# Side-chain substitutions in a minibinder against a Luteibacter DUF1120 protein

The target was a DUF1120 domain-containing protein from an unclassified Luteibacter, possibly a single domain of it.

Target sequence: MNPCGCLIGVALALAPIGVRASDRADLSVAGTIMPSSCEAFVRGGQLDLGVIHFADLNPDETQPTHLVDKENKLDILCNGPARFALGATDLSDGGGNGRNFFGLGLGSNDKSIGHITISERNDGFMADGKRAYLTATEDRELWFASSKSPIPFSQADYLLGLNKTEGSSAGPDFVRQASMWLFIPVTIAPKADLVPGDELVLAGNVLFEIKYL

Starting binder sequence: MRYINFYAKKGDKEYLVDAILFDDSDPDNPFDLEKAVADGEFADIFKFAMKNDPDFEFFAIDDKGKKVKVR

The two are predicted to dock like this:
């Protein structure tokens, strides 16, 4: 295409003085102020118990079978400093017959086929790269510090928070990231509670929720 | 695995303050919650809860529903 119309305009290098006459410039500044938010991640997403043979269960049919203890890691990553606590909800089809039990399902006889408990390893709690301490609440107002042992997750409104100061009753601190190593004892129901010959599917499902404070 | 939950009580309010997990598989030495409380095995459990309010009553409930007053 010939630029012949443009060539006539180009000869006028004298005309564009308007750019030189500008004695002002603007700077636009923009941003957003937002509340912090966090994500919780369980490594692997699934604890696979594999195949458990009925004959390998506790030969005393009135006693449960305790499997080798399992572990996992829970990570919490926030986009800024956040103050929160964690709750755990049993989403299984049942079998968690106790406040600290999370079910692995029911047999065809409507009895529990097993459960897990979930706590943290004693020194496995970190906040912002430093050792953290557990604190607990049921009403988000009164907070109890852990005294000795890891506190197991309990169902309902029992929330666990992180404090950077041992023994503090002030509730959770602001953190940007946290992690904990979960200690997960696994219990299979006594043989007397199981239907012999059934294929029993162990299916637990625990929802960890971040509750902002 | 078994558990004991430890509660602080004031008025009509009960607060779960701590817990332990334990193995009660030895038939020759069965766990006795009342004896363990009487022997003072759980005295340290409530040290921080007493700082919150020294008027709390303390008790333990195991996973079988047995309830024992600790303090």
């Amino acid at each position: 295409m010939n630029p012949c119309g443009c060539l006539i305009g180009v000869a006028l290098a004298l005309a564009p003085i308007g750019v030189r006459a500008s004695d002002r410039a603007d700077l636009s500044v923009a941003g957003t102020i937002m509340p912090s938010s966090c994500e919780a991640f369980v490594r692997g997403g699934q604890l696979d118990l594999g195949v458990i043979h009925f004959a390998d269960l506790n030969p005393d049919e009135t006693q449960p079978t305790h499997l080798v203890d399992k572990e996992n890691k829970l990570d919490i990553l926030c986009n800024g400093p956040a103050r929160f606590a964690l709750g755990a909800t049993d989403l299984s089809d049942g079998g968690g017959n106790g406040r600290n039990f999370f079910g692995l399902g029911l047999g065809s006889n409507d009895k529990s086929i097993g459960h897990i408990t979930i706590s943290e390893r004693n020194d496995g709690f970190m906040a912002d790269g430093k050792r953290a301490y557990l604190t607990a609440t049921e009403d988000r107002e009164l907070w109890f510090a852990s005294s000795k042992s890891p506190i197991p997750f309990s169902q309902a409104d029992y929330l666990l928070g992180l404090n950077k100061t041992e023994g503090s009753s002030a509730g959770p601190d602001f953190v940007r990231q946290a992690s904990m190593w979960l200690f997960i004892p696994v219990t299979i129901a006594p043989k007397a509670d199981l239907v012999p010959g059934d294929e029993l599917v162990l299916a637990g499902n625990v929802l960890f929720e971040i509750k902002y404070l | 695995m078994r558990y004991i939950n430890f509660y602080a009580k004031k008025g009509d309010k009960e607060y779960l303050v701590d817990a332990i997990l334990f193995d009660d598989s030895d038939p020759d030495n069965p766990f006795d919650l009342e004896k363990a409380v009487a022997d003072g095995e759980f005295a340290d459990i409530f040290k921080f809860a007493m700082k919150n309010d020294p008027d709390f009553e303390f008790f333990a409930i195991d996973d079988k529903g047995k309830k024992v007053k600790v303090r």

All structures and effects on binding described here were computed, and none was measured.

## Around target Phe144 and Glu138

The binder loop substitution Asp53→Asn raised predicted affinity greatly. Asp53 had no stable contact with the target, and Asn53 only grazed target Leu142 and Phe144. Elsewhere, the backbone of binder Val17 gained a hydrogen bond to target Tyr158, while binder Met1 and Tyr3 lost contacts. Removing a charge beside hydrophobic side chains may have helped, although so light a contact hardly explains the size of the gain. This variant became the best design so far.

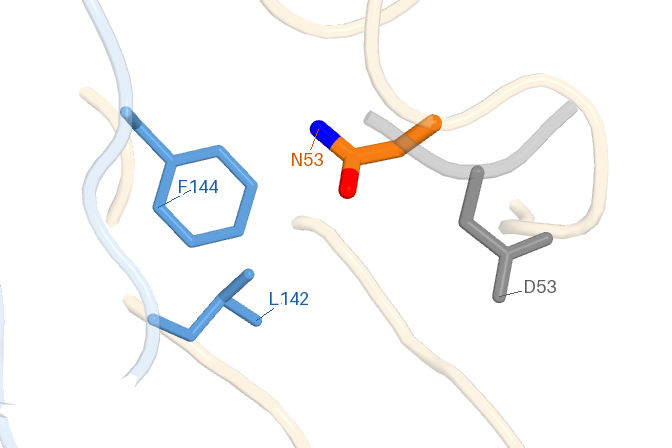
Asp53→Asn beside target Leu142 and Phe144, with the old side chain in gray, the new one in orange and target residues in blue. Dashes in these pictures mark polar contacts in a single prediction; the text counts only contacts that most of the models share.

Leu16→Phe in the binder's second strand, combined with Ala49→His in its second helix, was predicted to be strongly deleterious. Leu16 had packed against target Arg99, Glu138 and Tyr158, and Ala49 against target Phe144. The variant could not be placed reliably on the target and was discarded. Either ring might have crowded its site, but their effects could not be separated.

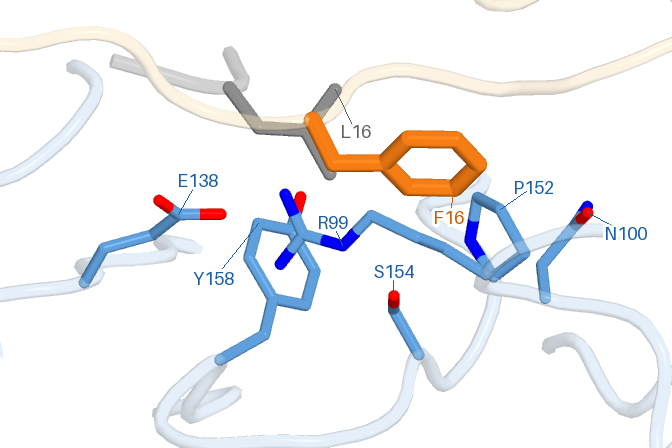
Leu16→Phe among target Arg99, Glu138 and Tyr158.

With Leu16→Pro alone, predicted affinity fell sharply, and again no dependable binding mode emerged. Besides packing with its side chain, Leu16 had hydrogen-bonded through its backbone to target Glu138. Proline lacks an amide hydrogen and fits poorly in strands, so it plausibly disturbed both interactions. Leucine was retained.

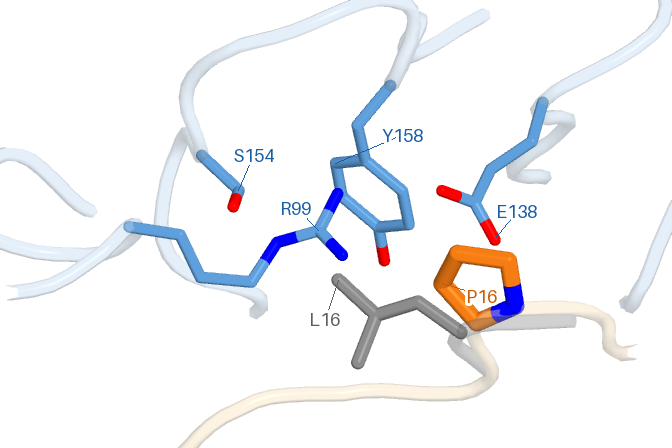
Leu16→Pro laid onto the earlier design's pose, near target Arg99, Glu138 and Tyr158.

Pairing Tyr15→Val in the second strand with Phe48→Val in the second helix was expected to reduce affinity severely. The binder shifted on the target. Tyr15 had rested on target Leu142 and Phe144, whereas Val15 met Ala136, Thr137, Glu138 and Phe144. Phe48 had covered target Ala145 to Ser147, Glu166 and Gly167, of which Val48 reached only Ser147. The bond from binder Val17 to target Tyr158 also disappeared. The two aromatic residues may have held the binder in register, though neither was isolated here, and both were kept.

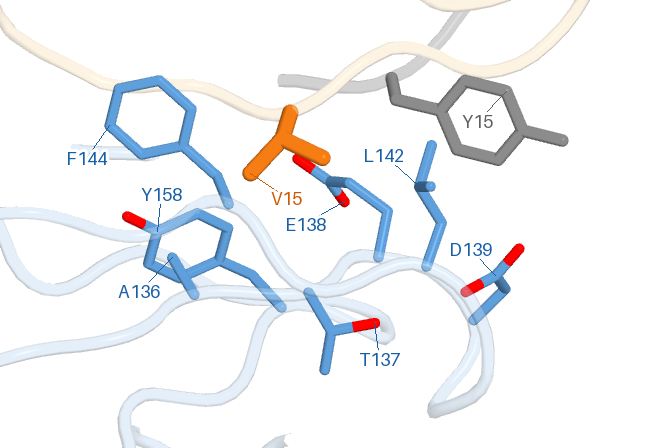
Tyr15→Val with target Ala136, Thr137, Glu138, Leu142 and Phe144.

## The binder's first strand and second helix

Predicted affinity fell with Tyr3→Gln in the first strand. Tyr3 had packed against target Phe101. Gln3 still touched that residue and also packed against and hydrogen-bonded to target Asn100. The added polar contact apparently did not compensate for the loss of an aromatic ring beside Phe101, and tyrosine stayed.

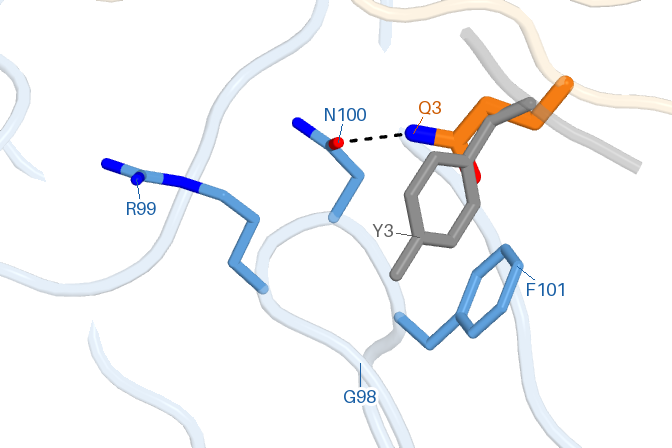
Tyr3→Gln beside target Asn100 and Phe101.

Ala49→Arg was predicted to be highly deleterious and was rejected. In place of the methyl group that had lain against target Phe144, it introduced a long, charged side chain, and the model found no convincing placement for the binder. Lack of room, the charge, or both could have been responsible.

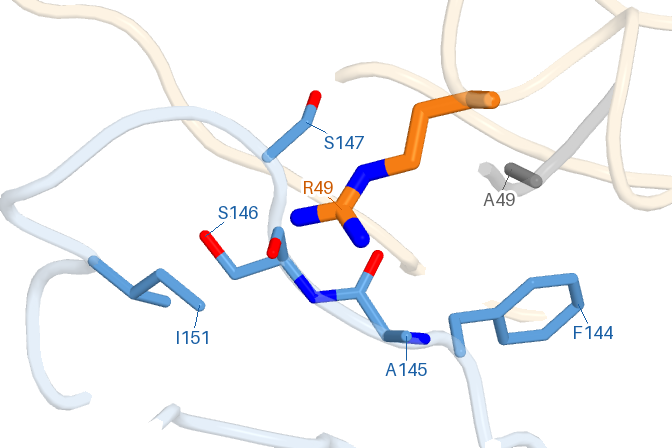
Ala49→Arg laid onto the earlier design's pose, near target Phe144, Ala145 and Ser146.

Ala49→Leu was expected to reduce affinity greatly. Leucine is a natural partner for an aromatic ring and suits a helix, yet this variant also lacked a reliable binding mode. Size therefore seemed a likelier obstacle than charge in the space beside target Phe144, and Ala49 remained.

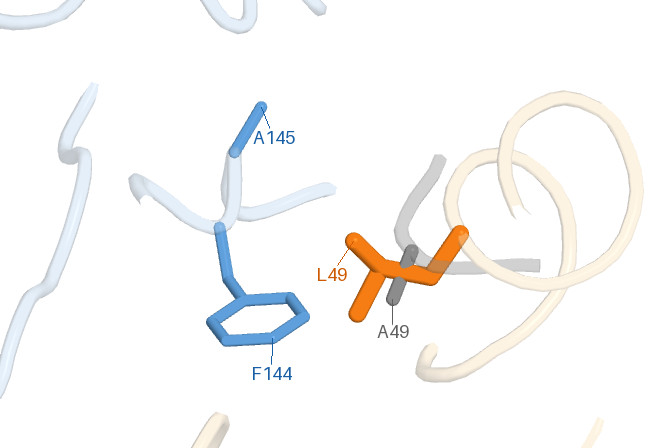
Ala49→Leu laid onto the earlier design's pose, beside target Phe144 and Ala145.

When Tyr3→Arg was combined with the loop substitution Phe56→Val, predicted affinity dropped steeply. Tyr3 had contacted target Phe101, and Phe56 target Leu142, so the variant removed a ring from each of two separate hydrophobic contacts. Its position on the target was uncertain, and the loss could not be assigned to either substitution. Neither was carried forward.

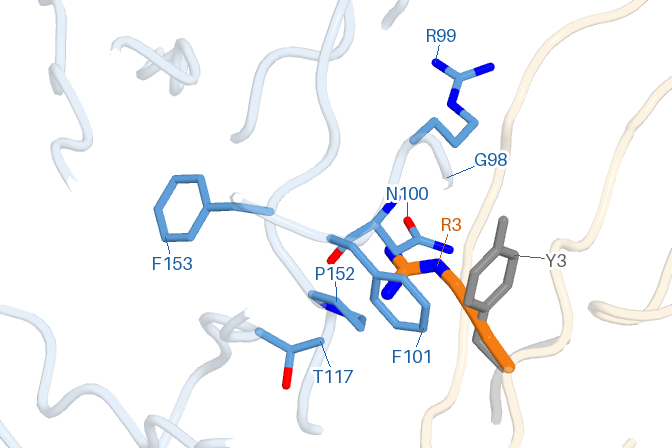
Tyr3→Arg laid onto the earlier design's pose, near target Arg99, Asn100 and Phe101.

## Along the target loop from Ser147 to Pro152

Ile45→Val, in the second helix, was predicted to be beneficial. Ile45 had only brushed target Ser147, whereas Val45 hydrogen-bonded to it through the backbone and packed against target Lys148. Since valine's side chain cannot form hydrogen bonds, the gain may have reflected a small adjustment in how the helix met this loop. The variant, carrying Asn53 and Val45, became the best design so far.

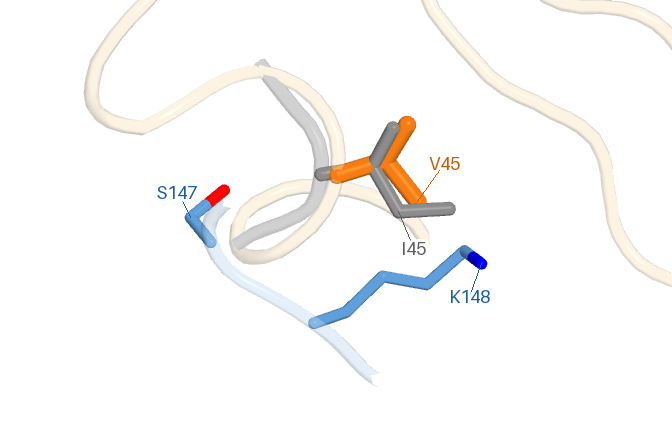
Ile45→Val beside target Ser147 and Lys148.

At the neighboring position, Asp44→Ala lowered predicted affinity drastically and left the binding mode unresolved. Asp44 had hydrogen-bonded to target Ser147 through its backbone, which alanine could in principle also do, so that contact did not explain the result. The carboxylate may have stabilized the start of the helix or complemented the polar target loop. Aspartate was kept.

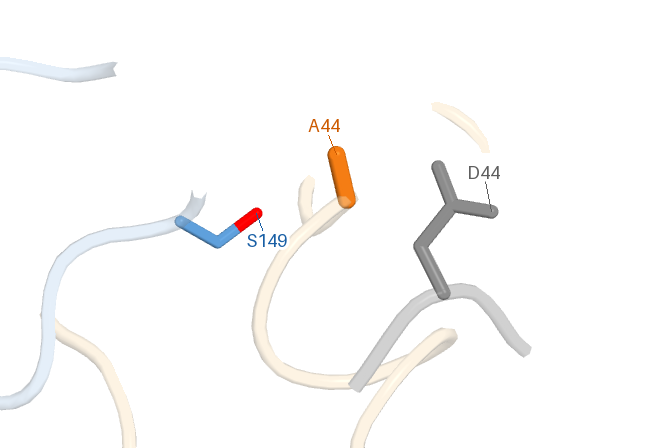
Asp44→Ala near target Ser149.

Asp18→Thr in the second strand, together with the loop substitution Ala43→Ser, was expected to enhance affinity substantially. Asp18 had packed against target Lys148 and Ile151 and formed a salt bridge with Lys148. Thr18 gave up that bridge and lay lightly against target Pro150, Ile151, Pro152 and Tyr158. Ser43 just reached target Ser149, where Ala43 had made no lasting contact.

Other interactions changed as well. Binder Asp44 now bonded to the backbone of target Ser147, while the bonds from the backbones of Asp44 and Val45 to that residue were lost. Binder Tyr3 regained a hydrogen bond to the backbone of target Arg99, and binder Asp24 gained one to target His66. An uncharged, strand-favoring threonine may have suited its largely nonpolar surroundings, but neither substitution could be credited alone. Both entered the best design so far.

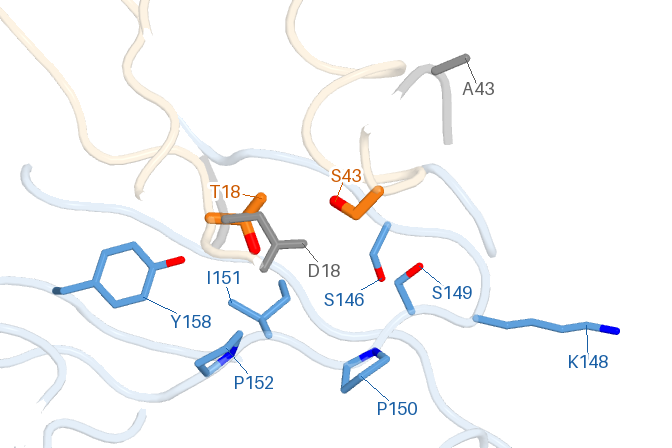
Asp18→Thr and Ala43→Ser along target Lys148 to Pro152 and Tyr158.

On this background, Tyr3→Gln with Thr18→Gly caused a large fall in predicted affinity. Tyr3 had packed against target Gly98, Asn100 and Phe101 and bonded to the backbone of Arg99, while Gln3 made only a hydrogen bond to Asn100. Gly18 retained faint contact with target Ile151 and Pro152, and binder Asp24 and Asp44 lost hydrogen bonds. Gln3 had already been unfavorable by itself, and glycine may have added to the loss by loosening the strand. The pair was dropped.

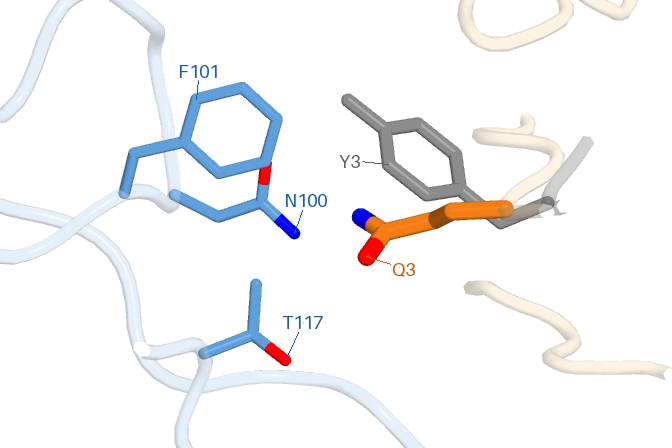
Tyr3→Gln near target Asn100 and Phe101, with the old binder laid onto the new pose.

## Target Phe144 and the adjoining loop

Tyr15→Phe was predicted to be strongly deleterious, and no trustworthy complex was obtained. Tyr15 had packed against target Leu142 and Phe144, which phenylalanine should also be able to do. The hydroxyl group may have mattered, but no hydrogen bond had been assigned to it, so the contacts left this result unexplained. Tyr15 was retained.

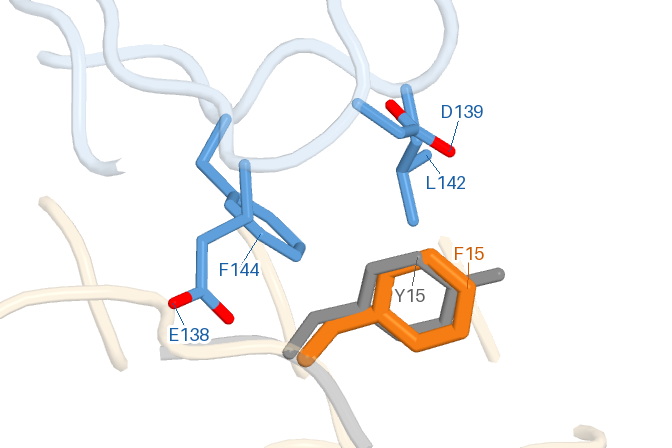
Tyr15→Phe laid onto the earlier design's pose, near target Glu138, Asp139, Leu142 and Phe144.

Predicted affinity fell heavily with Ala49→Val, which was not adopted. Even this modest enlargement of the side chain facing target Phe144 left the binder without a reliable placement. Valine's low helix propensity may have contributed, but tight packing was the simplest inference consistent with histidine, arginine, leucine and valine at this position.

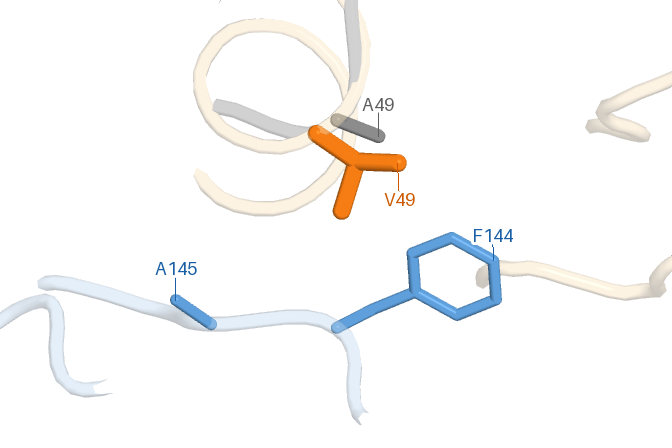
Ala49→Val laid onto the earlier design's pose, beside target Phe144 and Ala145.

Val45→His was predicted to be essentially neutral. Val45 had packed against target Ser146 and Ile151. His45 contacted target Leu134, Ser147, Ser149 and Ile151 and hydrogen-bonded to the backbones of Leu134 and Ser147. At the same time, binder Asp44 lost its bonds to the backbones of target Ser147 and Lys148. These gains and losses may have canceled, and valine stayed in place.

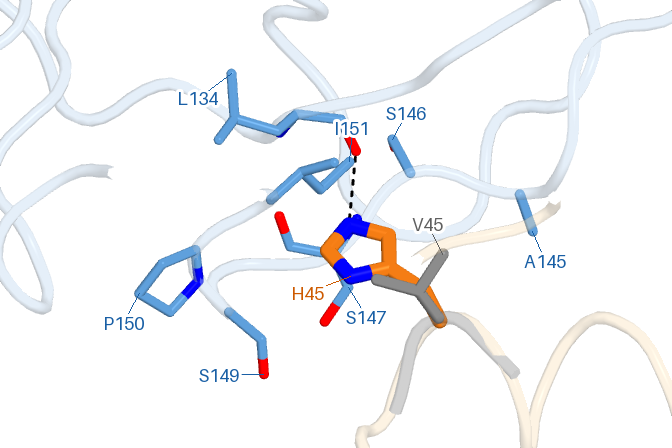
Val45→His among target Leu134, Ser147, Ser149 and Ile151.

## Requirements of the target surface

The best design overall carried Asp18→Thr, Ala43→Ser, Ile45→Val and Asp53→Asn. Its interface was modeled with confidence, and its predicted affinity was far above that of the starting binder.

Final binder sequence: MRYINFYAKKGDKEYLVTAILFDDSDPDNPFDLEKAVADGEFSDVFKFAMKNNPDFEFFAIDDKGKKVKVR

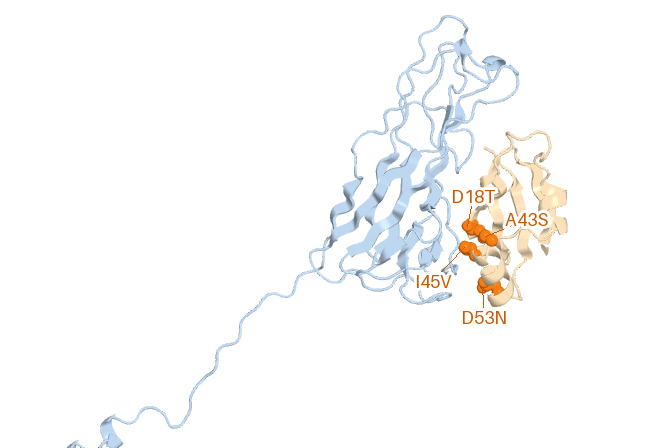
The whole final complex, with the target in pale blue, the binder in pale orange and the side chains that differ from the start as orange spheres.

The predictions favored a close hydrophobic fit around target Leu142 and Phe144, supplied by binder Ala8, Tyr15, Val17, Ala49 and Phe56. Position 49 accepted nothing tried that was larger than alanine, and position 15 preferred tyrosine even to phenylalanine. They also favored tyrosine at position 3 against target Phe101, and leucine at position 16, with its backbone free to bond to target Glu138. Phe48 and Phe56 appeared worth keeping, although each was replaced only alongside another residue.

Along the target's serine-rich loop, the predictions favored aspartate at binder position 44, which in the final design hydrogen-bonded to Ser147, Lys148 and Ser149. Position 45 was more permissive, with valine improving on isoleucine and histidine matching valine. Uncharged polar residues were preferred at the margins, namely Asn53 and the pair Thr18 and Ser43, even though none made a firm contact. The changes to avoid, on this computed evidence, were added bulk at position 49, proline at 16, loss of the carboxylate at 44 and replacement of either Tyr3 or Tyr15.